# Mutating a minibinder against a histidine phosphatase family protein

The target is a histidine phosphatase family protein from Actinomycetes.

Target sequence: MELALVRHAEPDRPEDQELRRDPGLSTAGREQARALAHRLRRGTWSALYASPQRRASETAAVIADVLGLEPRIAAGLAEFDYGRPYIHLEDLMRTGNDMMAAFRREDFSAYGTDAETIRHNSIEAIESIIAEHPGKRVVVVTHGAVINSFVGSFLGSKKLVFHHPTYTGVTQVMASRRGDREITCLNDSTHLRLPWPALCEQEMR

Starting binder sequence: MRRILRKAERELRRIYDFYESLEILGVVVYVDEDEDYYYFFVVFDIRLRAKTKKQKNYVLRVVLDFKERKRR

Predicted complex (target, then binder):
Amino acid sequence: MELALVRHAEPDRPEDQELRRDPGLSTAGREQARALAHRLRRGTWSALYASPQRRASETAAVIADVLGLEPRIAAGLAEFDYGRPYIHLEDLMRTGNDMMAAFRREDFSAYGTDAETIRHNSIEAIESIIAEHPGKRVVVVTHGAVINSFVGSFLGSKKLVFHHPTYTGVTQVMASRRGDREITCLNDSTHLRLPWPALCEQEMR
Amino acid sequence: MRRILRKAERELRRIYDFYESLEILGVVVYVDEDEDYYYFFVVFDIRLRAKTKKQKNYVLRVVLDFKERKRR
């Protein structure tokens, strides 16, 4: 079976404090999601999964409209900030932010969790999707730590934060029933600016 | 263009620093722009050579993107 692991599109920055805790997509984020949906439309997909967080579920809703699939919400696809106020990655990356430094040394205690728990939950959620869809192609809309945890598990990464997926970046994994996991593409975001077809589907080989 | 390629290669090698080696099999740079920004997509085809027994070798495509503000 084939996985397209997708980071959600750009989240909004609303003035309302309650909306800022779990923001939906910005105007630019909706355009990113449409560009991704247009790319995905050229293939045949059997299922669409999303994190329950608004930034992911709204990205999936745009994809669902184009693909004619009903998105399935899976709690295990949520980022470790679920239930907590959202902090934009751009803000974490801009300065020598103490929170990002903590994440790079695998300290997630500010969120009441740890790297092993994040890895376990993320891998379990994605492995469950793989097991349900033998021989199928599935889109999964999720977050950076979930993608890194799953991909890192078979690459052998000792760091959870080894890479920062781009908004709507596509990471492509082939998964066999025997447990083989093959990454063919990491973070293909070229649909955001380049005309179709996307580079990962066309020229890998 | 040379600065973007050097920046992209440094980031690529940092991402996979837990592999024995990383061989760049090919690289293509795509450039786009709008009123305020340049957008660079650096597309690498790479070979990763396993360092540990639990790793395996991979051939994969990695895309790194960069956004640079225009001077205005």

All structures and binding outcomes here are computed predictions, and none has been checked by experiment.

## 1. Mutant Y58N

Following Y58N, predicted binding to the target is reduced. In the binder's third strand, Y58 lies against target F154, L155, E182 and I183 and hydrogen bonds to the backbone of F154 and R181. Asparagine offers only a hydrogen bond to the backbone of target I183, and the salt bridge from binder K56 to target E182 also goes. The short amide probably cannot span the surface that tyrosine covers. The starting design remains the running best.

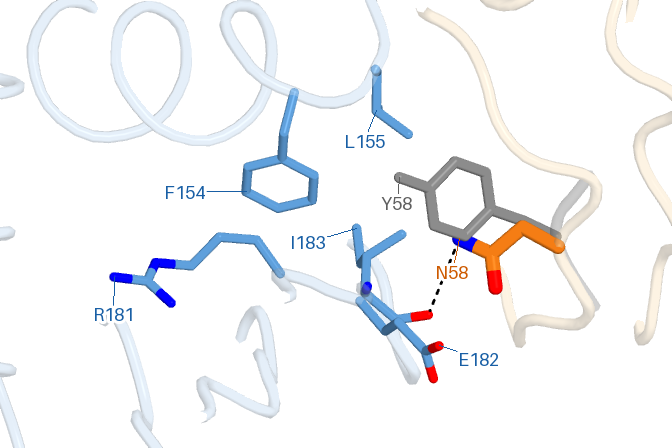
Binder mutation Y58N, with the old side chain in gray, the new one in orange, and target F154, L155, R181, E182 and I183 in blue. Each close-up shows one of several predicted models, with close polar atoms joined by dashes; the text follows the consensus of the predictions, so the two can differ.

## 2. Mutant R61N/V62L

If the binder carries R61N and V62L, it is predicted to bind far less strongly. In the running best, R61 pairs the third strand with a target strand through backbone hydrogen bonds to T184 and L186, and also contacts target C185, L199, E203 and M204. Binder V62 rests on target L186. The mutant cannot be placed reliably on the target, so its contacts are unknown and neither mutation can be singled out. Both are dropped.

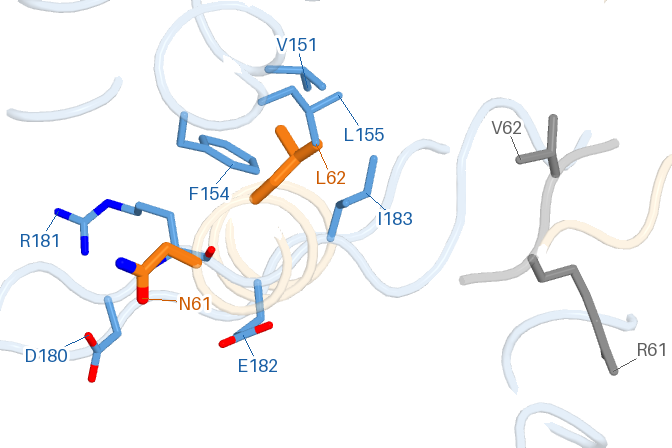
R61N and V62L, superimposed on the earlier design's pose, with target residues including F154, L155, E182 and I183.

## 3. Mutant F18E

F18E leads to a large loss of predicted affinity. F18 sits in the loop after the binder's first helix, with its ring against target L155, G156 and S157. Glutamate touches target S157 and K158 and hydrogen bonds to the K158 backbone, but leaves L155 and G156. Binder Q55 also loses its hydrogen bond to the backbone of target L155. A flexible, charged side chain seems a poor substitute for a flat ring on this surface, and F18 stays.

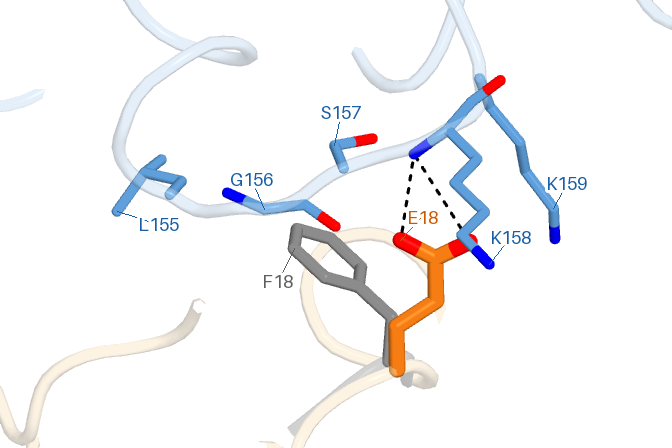
F18E beside target L155, G156, S157, K158 and K159.

## 4. Mutant L22I/Y58R

In terms of predicted binding, L22I with Y58R is an improvement over the running best. Position 22, in the binder's first strand, has no lasting target contact with either side chain. R58 retains the hydrogen bonds to the backbone of target F154 and R181 and the packing against F154 and L155. It trades tyrosine's packing on target E182 and I183 for a salt bridge with E182. Elsewhere, binder Y16 comes to rest on target L186.

Arginine combines long reach with a charge complementary to glutamate, making it the likelier source of the gain, although the mutations are not tested separately. Both are carried forward in the new running best.

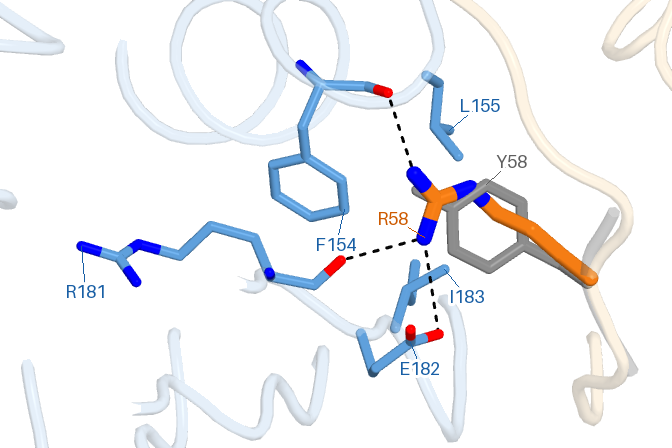
Y58R with target F154, L155, R181, E182 and I183.

## 5. Mutant E11I/R49K

The E11I/R49K mutant is modelled to be about as good a binder as the running best. Position 11 lies in the binder's first helix and position 49 in its second strand, and neither engages the target consistently before or after. That may be why removing one charge and exchanging one basic residue for another matter so little. Neither mutation is kept.

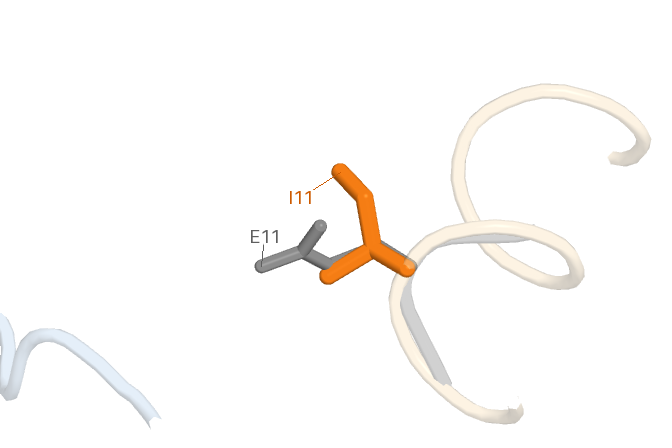
E11I, with no target residue near enough to be drawn.

## 6. Mutant F18Q

Set against the running best, F18Q proves far inferior in predicted binding. Glutamine hydrogen bonds to target S157 and the L155 backbone, but of the ring's packing across L155, G156 and S157, only that on G156 survives. Binder Y19 stops packing against target L155, binder Q55 loses its hydrogen bond there, and binder D17 loses a salt bridge with target K159. New hydrogen bonds apparently cannot replace the ring, which may also steady the surrounding loop. F18 is retained.

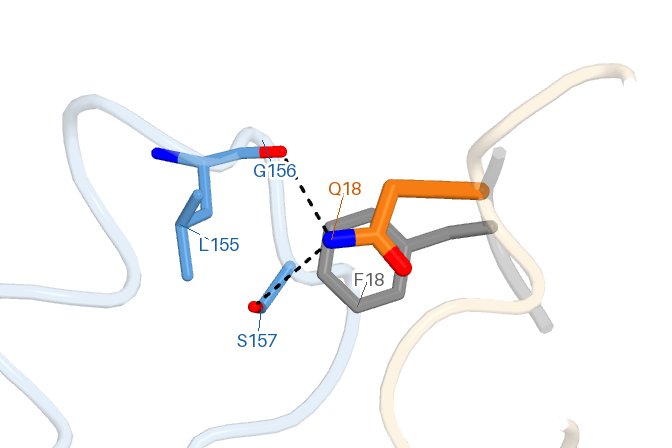
F18Q next to target L155, G156 and S157.

## 7. Mutant R61Y

Following R61Y, computed binding is essentially unaltered. Tyrosine preserves the backbone pairing with target T184 and L186 and the contact with C185. It gives up arginine's interactions with target L199, E203 and M204, and instead packs against and hydrogen bonds to D188, while binder V63 picks up target T190. The position seems to accept another large side chain when the strand pairing holds. The running best keeps R61.

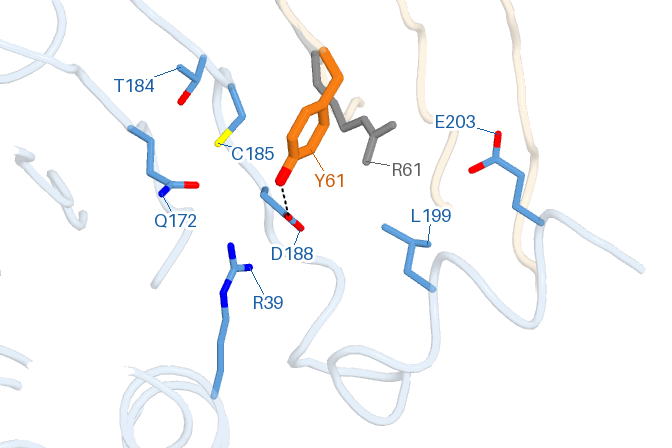
R61Y among target residues including T184, C185, D188, L199 and E203.

## 8. Mutant D32W

If the binder is mutated by D32W, it is expected to bind much less strongly. D32, in the first strand, both touches target R193 and forms a salt bridge with it. Tryptophan still lies against that arginine but has no negative charge to offer. Binder D65 also loses its hydrogen bond and packing with target T166. The missing charge pair is a plausible cause, though the bulky ring may additionally disturb the fit. D32 stays.

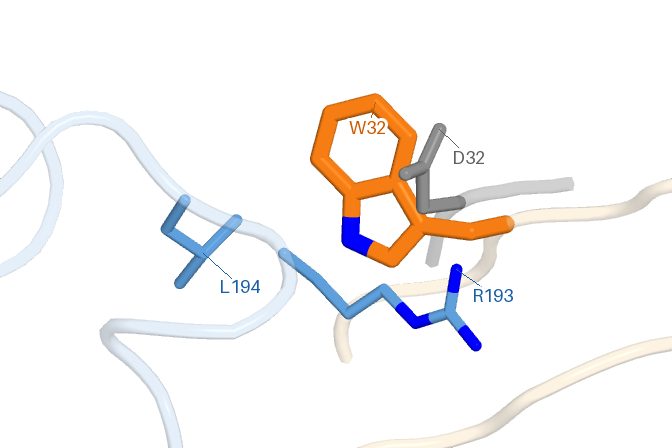
D32W beside target R193 and L194.

## 9. Mutant Y16Q

Y16Q brings a loss of predicted affinity. From the binder's first helix, Y16 reaches target L186, whereas glutamine settles on target L155. Binder I15 comes away from target F162 and H163, and binder D17 exchanges its salt bridge with target K159 for contacts with G156 and K158, including backbone hydrogen bonds. The aromatic side chain probably helps seat this end of the helix. The mutation is discarded.

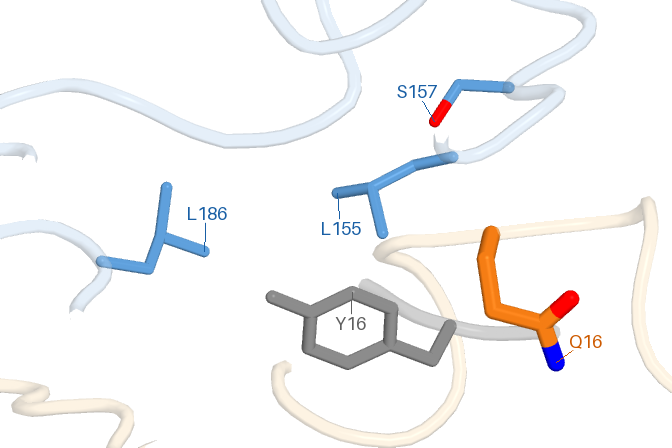
Y16Q with target L155, S157 and L186.

## 10. Mutant F18L/D65Q

In terms of predicted binding, F18L with D65Q is a large step backward from the running best. The pair removes both the ring that covers target L155, G156 and S157 and the third-strand aspartate that hydrogen bonds to target T166 and S189. No trustworthy bound arrangement emerges for the mutant, so contacts cannot tell how the loss divides between the two sites. Neither mutation is carried forward.

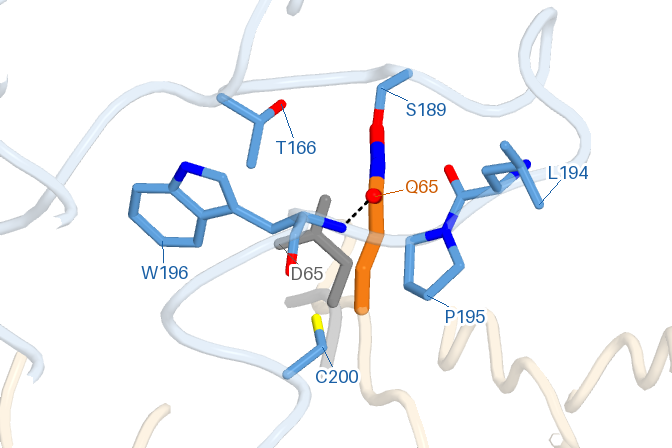
D65Q with target residues including T166, S189 and L194.

## 11. Mutant D45T/R58N

Against this target, D45T/R58N is predicted to be a far worse binder than the running best. Position 45, in the binder's second strand, makes no persistent target contact in either form. N58 hydrogen bonds only to the backbone of target I183, forfeiting arginine's hold on F154, L155, R181 and E182. Binder K56 moves its salt bridge from target E182 to D180, and binder R61 loses its packing on target C185. The resemblance to mutant 1 points to asparagine's short reach, though D45T may contribute. The running best is unchanged.

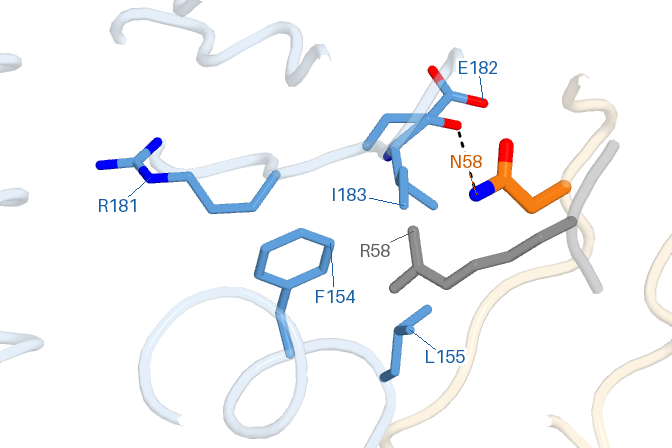
R58N with target F154, L155, R181, E182 and I183.

## 12. Mutant L25V

When L25V is set against the running best, its computed binding is practically indistinguishable. Neither leucine nor valine at this first-strand position stays in touch with the target. Binder V63 gains a contact with target T190, with no evident benefit. The smaller side chain appears to be tolerated, but L25 is kept.

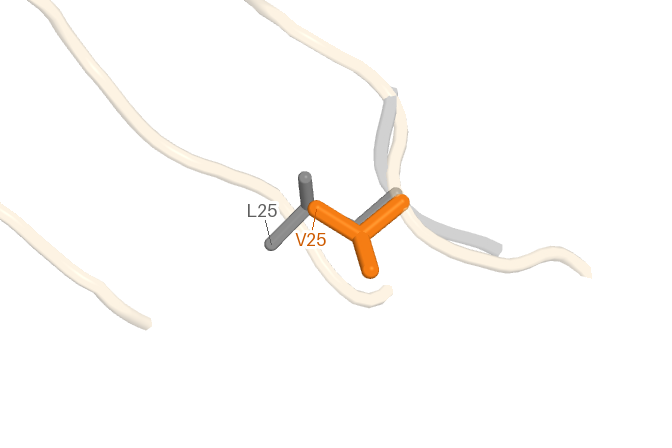
L25V, with no target residue within drawing distance.

## 13. Mutant Y16I/F18L

Following Y16I and F18L together, predicted binding is sharply reduced. I16 loses tyrosine's contact with target L186 and finds no replacement. L18 still meets target G156 and S157 but no longer L155. Binder Y19 and Q55 lose their hydrogen bonds to the backbone of target L155, and the salt bridge from binder D17 to target K159 breaks. Hydrophobic character alone seems insufficient in this region, although the cost of each missing ring cannot be separated. Both aromatic residues stay.

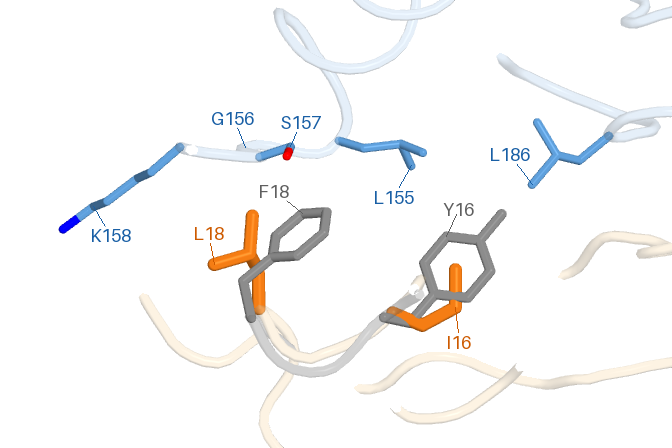
Y16I and F18L with target L155, G156, S157, K158 and L186.

## 14. Mutant R58Y/V62I

With R58Y and V62I, the binder is expected to bind less strongly. The restored tyrosine lies against target L155, E182 and I183 and hydrogen bonds to the R181 backbone, but lacks arginine's salt bridge with E182 and its contacts with F154. I62 rests on target L186 as valine does, while binder Y16 loses that residue and binder V63 gains target T190. The result fits a preference for arginine at position 58, but the larger I62 could also be displacing Y16. Neither mutation is kept.

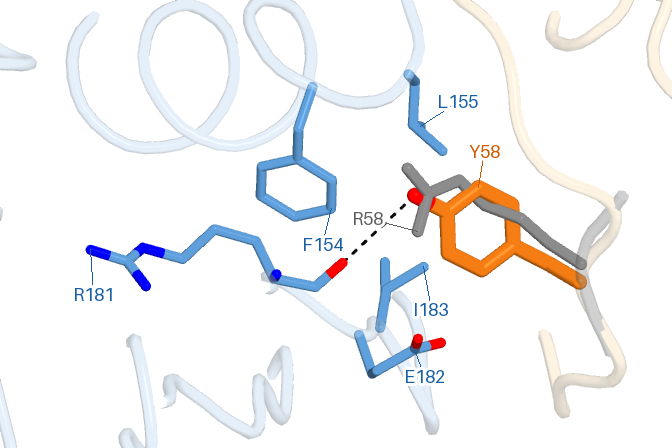
R58Y with target F154, L155, R181, E182 and I183.

## 15. Mutant L60T

L60T yields a gain in predicted affinity. In the binder's third strand, leucine lies against target I183 and T184. Threonine keeps the packing on I183 and adds a hydrogen bond to its backbone. Binder Y16 gains contact with target L155, while binder R58 stops packing against target F154. Threonine is β-branched, favors strands and carries a hydroxyl, which plausibly suits a position beside the backbone of a target strand. L60T joins the running best.

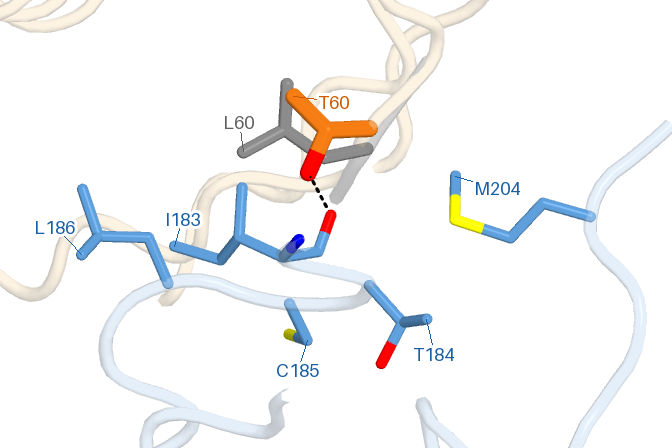
L60T with target I183, T184, C185, L186 and M204.

## 16. Mutant F18R/Y30L

In terms of modelled binding, F18R with Y30L is a major step backward from the running best. Before mutation, F18 covers target L155, G156 and S157, and Y30, in the first strand, leans on target L194 and L199. The mutant's position on the target is too uncertain to assign new contacts. Earlier results at position 18 make F18R a suspect, but the effect of Y30L alone is unknown. Both are dropped.

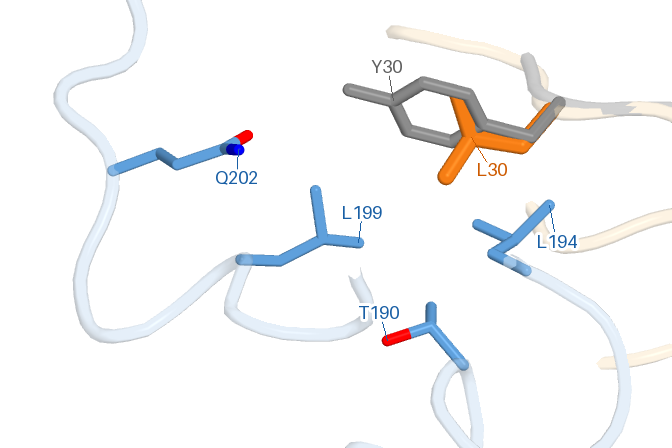
Y30L, superimposed on the earlier design's pose, with target T190, L194, L199 and Q202.

## The final design and what the target wants

The best design overall carries L22I, Y58R and L60T. It is predicted to bind far better than the starting design, and its interface is modelled with confidence.

Final binder sequence: MRRILRKAERELRRIYDFYESIEILGVVVYVDEDEDYYYFFVVFDIRLRAKTKKQKNRVTRVVLDFKERKRR

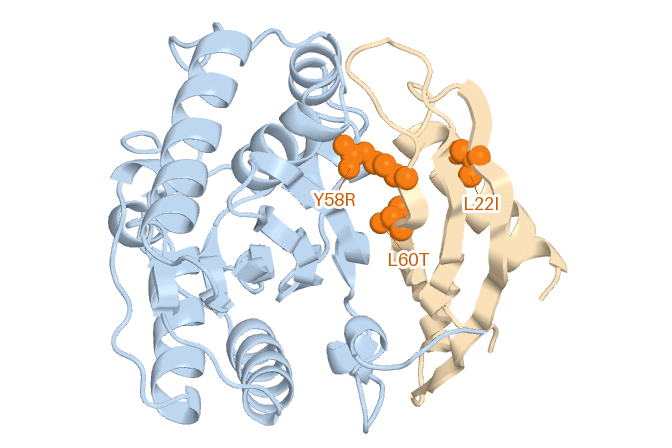
The whole final complex, with the target in pale blue, the binder in pale orange and the side chains that differ from the start as orange spheres.

The predictions favor a binder whose third strand pairs with target T184 and L186 through the backbone of binder positions 61 and 63. Position 58 does best with a long, positively charged side chain that reaches target E182 and the backbone of F154 and R181. At position 60, threonine is preferred to leucine, and position 61 accepts arginine or tyrosine.

Around this strand, the predictions favor aromatic rings: binder F18 over target L155 to S157, and binder Y16 against target L155 and L186. They also favor an acidic residue at binder position 32, facing target R193. Binder Y30, V62 and D65 contribute contacts too, but they change only in double mutants, so their individual needs remain uncertain.

The changes to avoid, by these predictions, are replacing F18, shortening position 58 to asparagine, putting glutamine at 16 and trading the charge at 32 for a bulky ring. The mutations at binder positions 11, 25 and 49, which lack stable target contacts, make little predicted difference.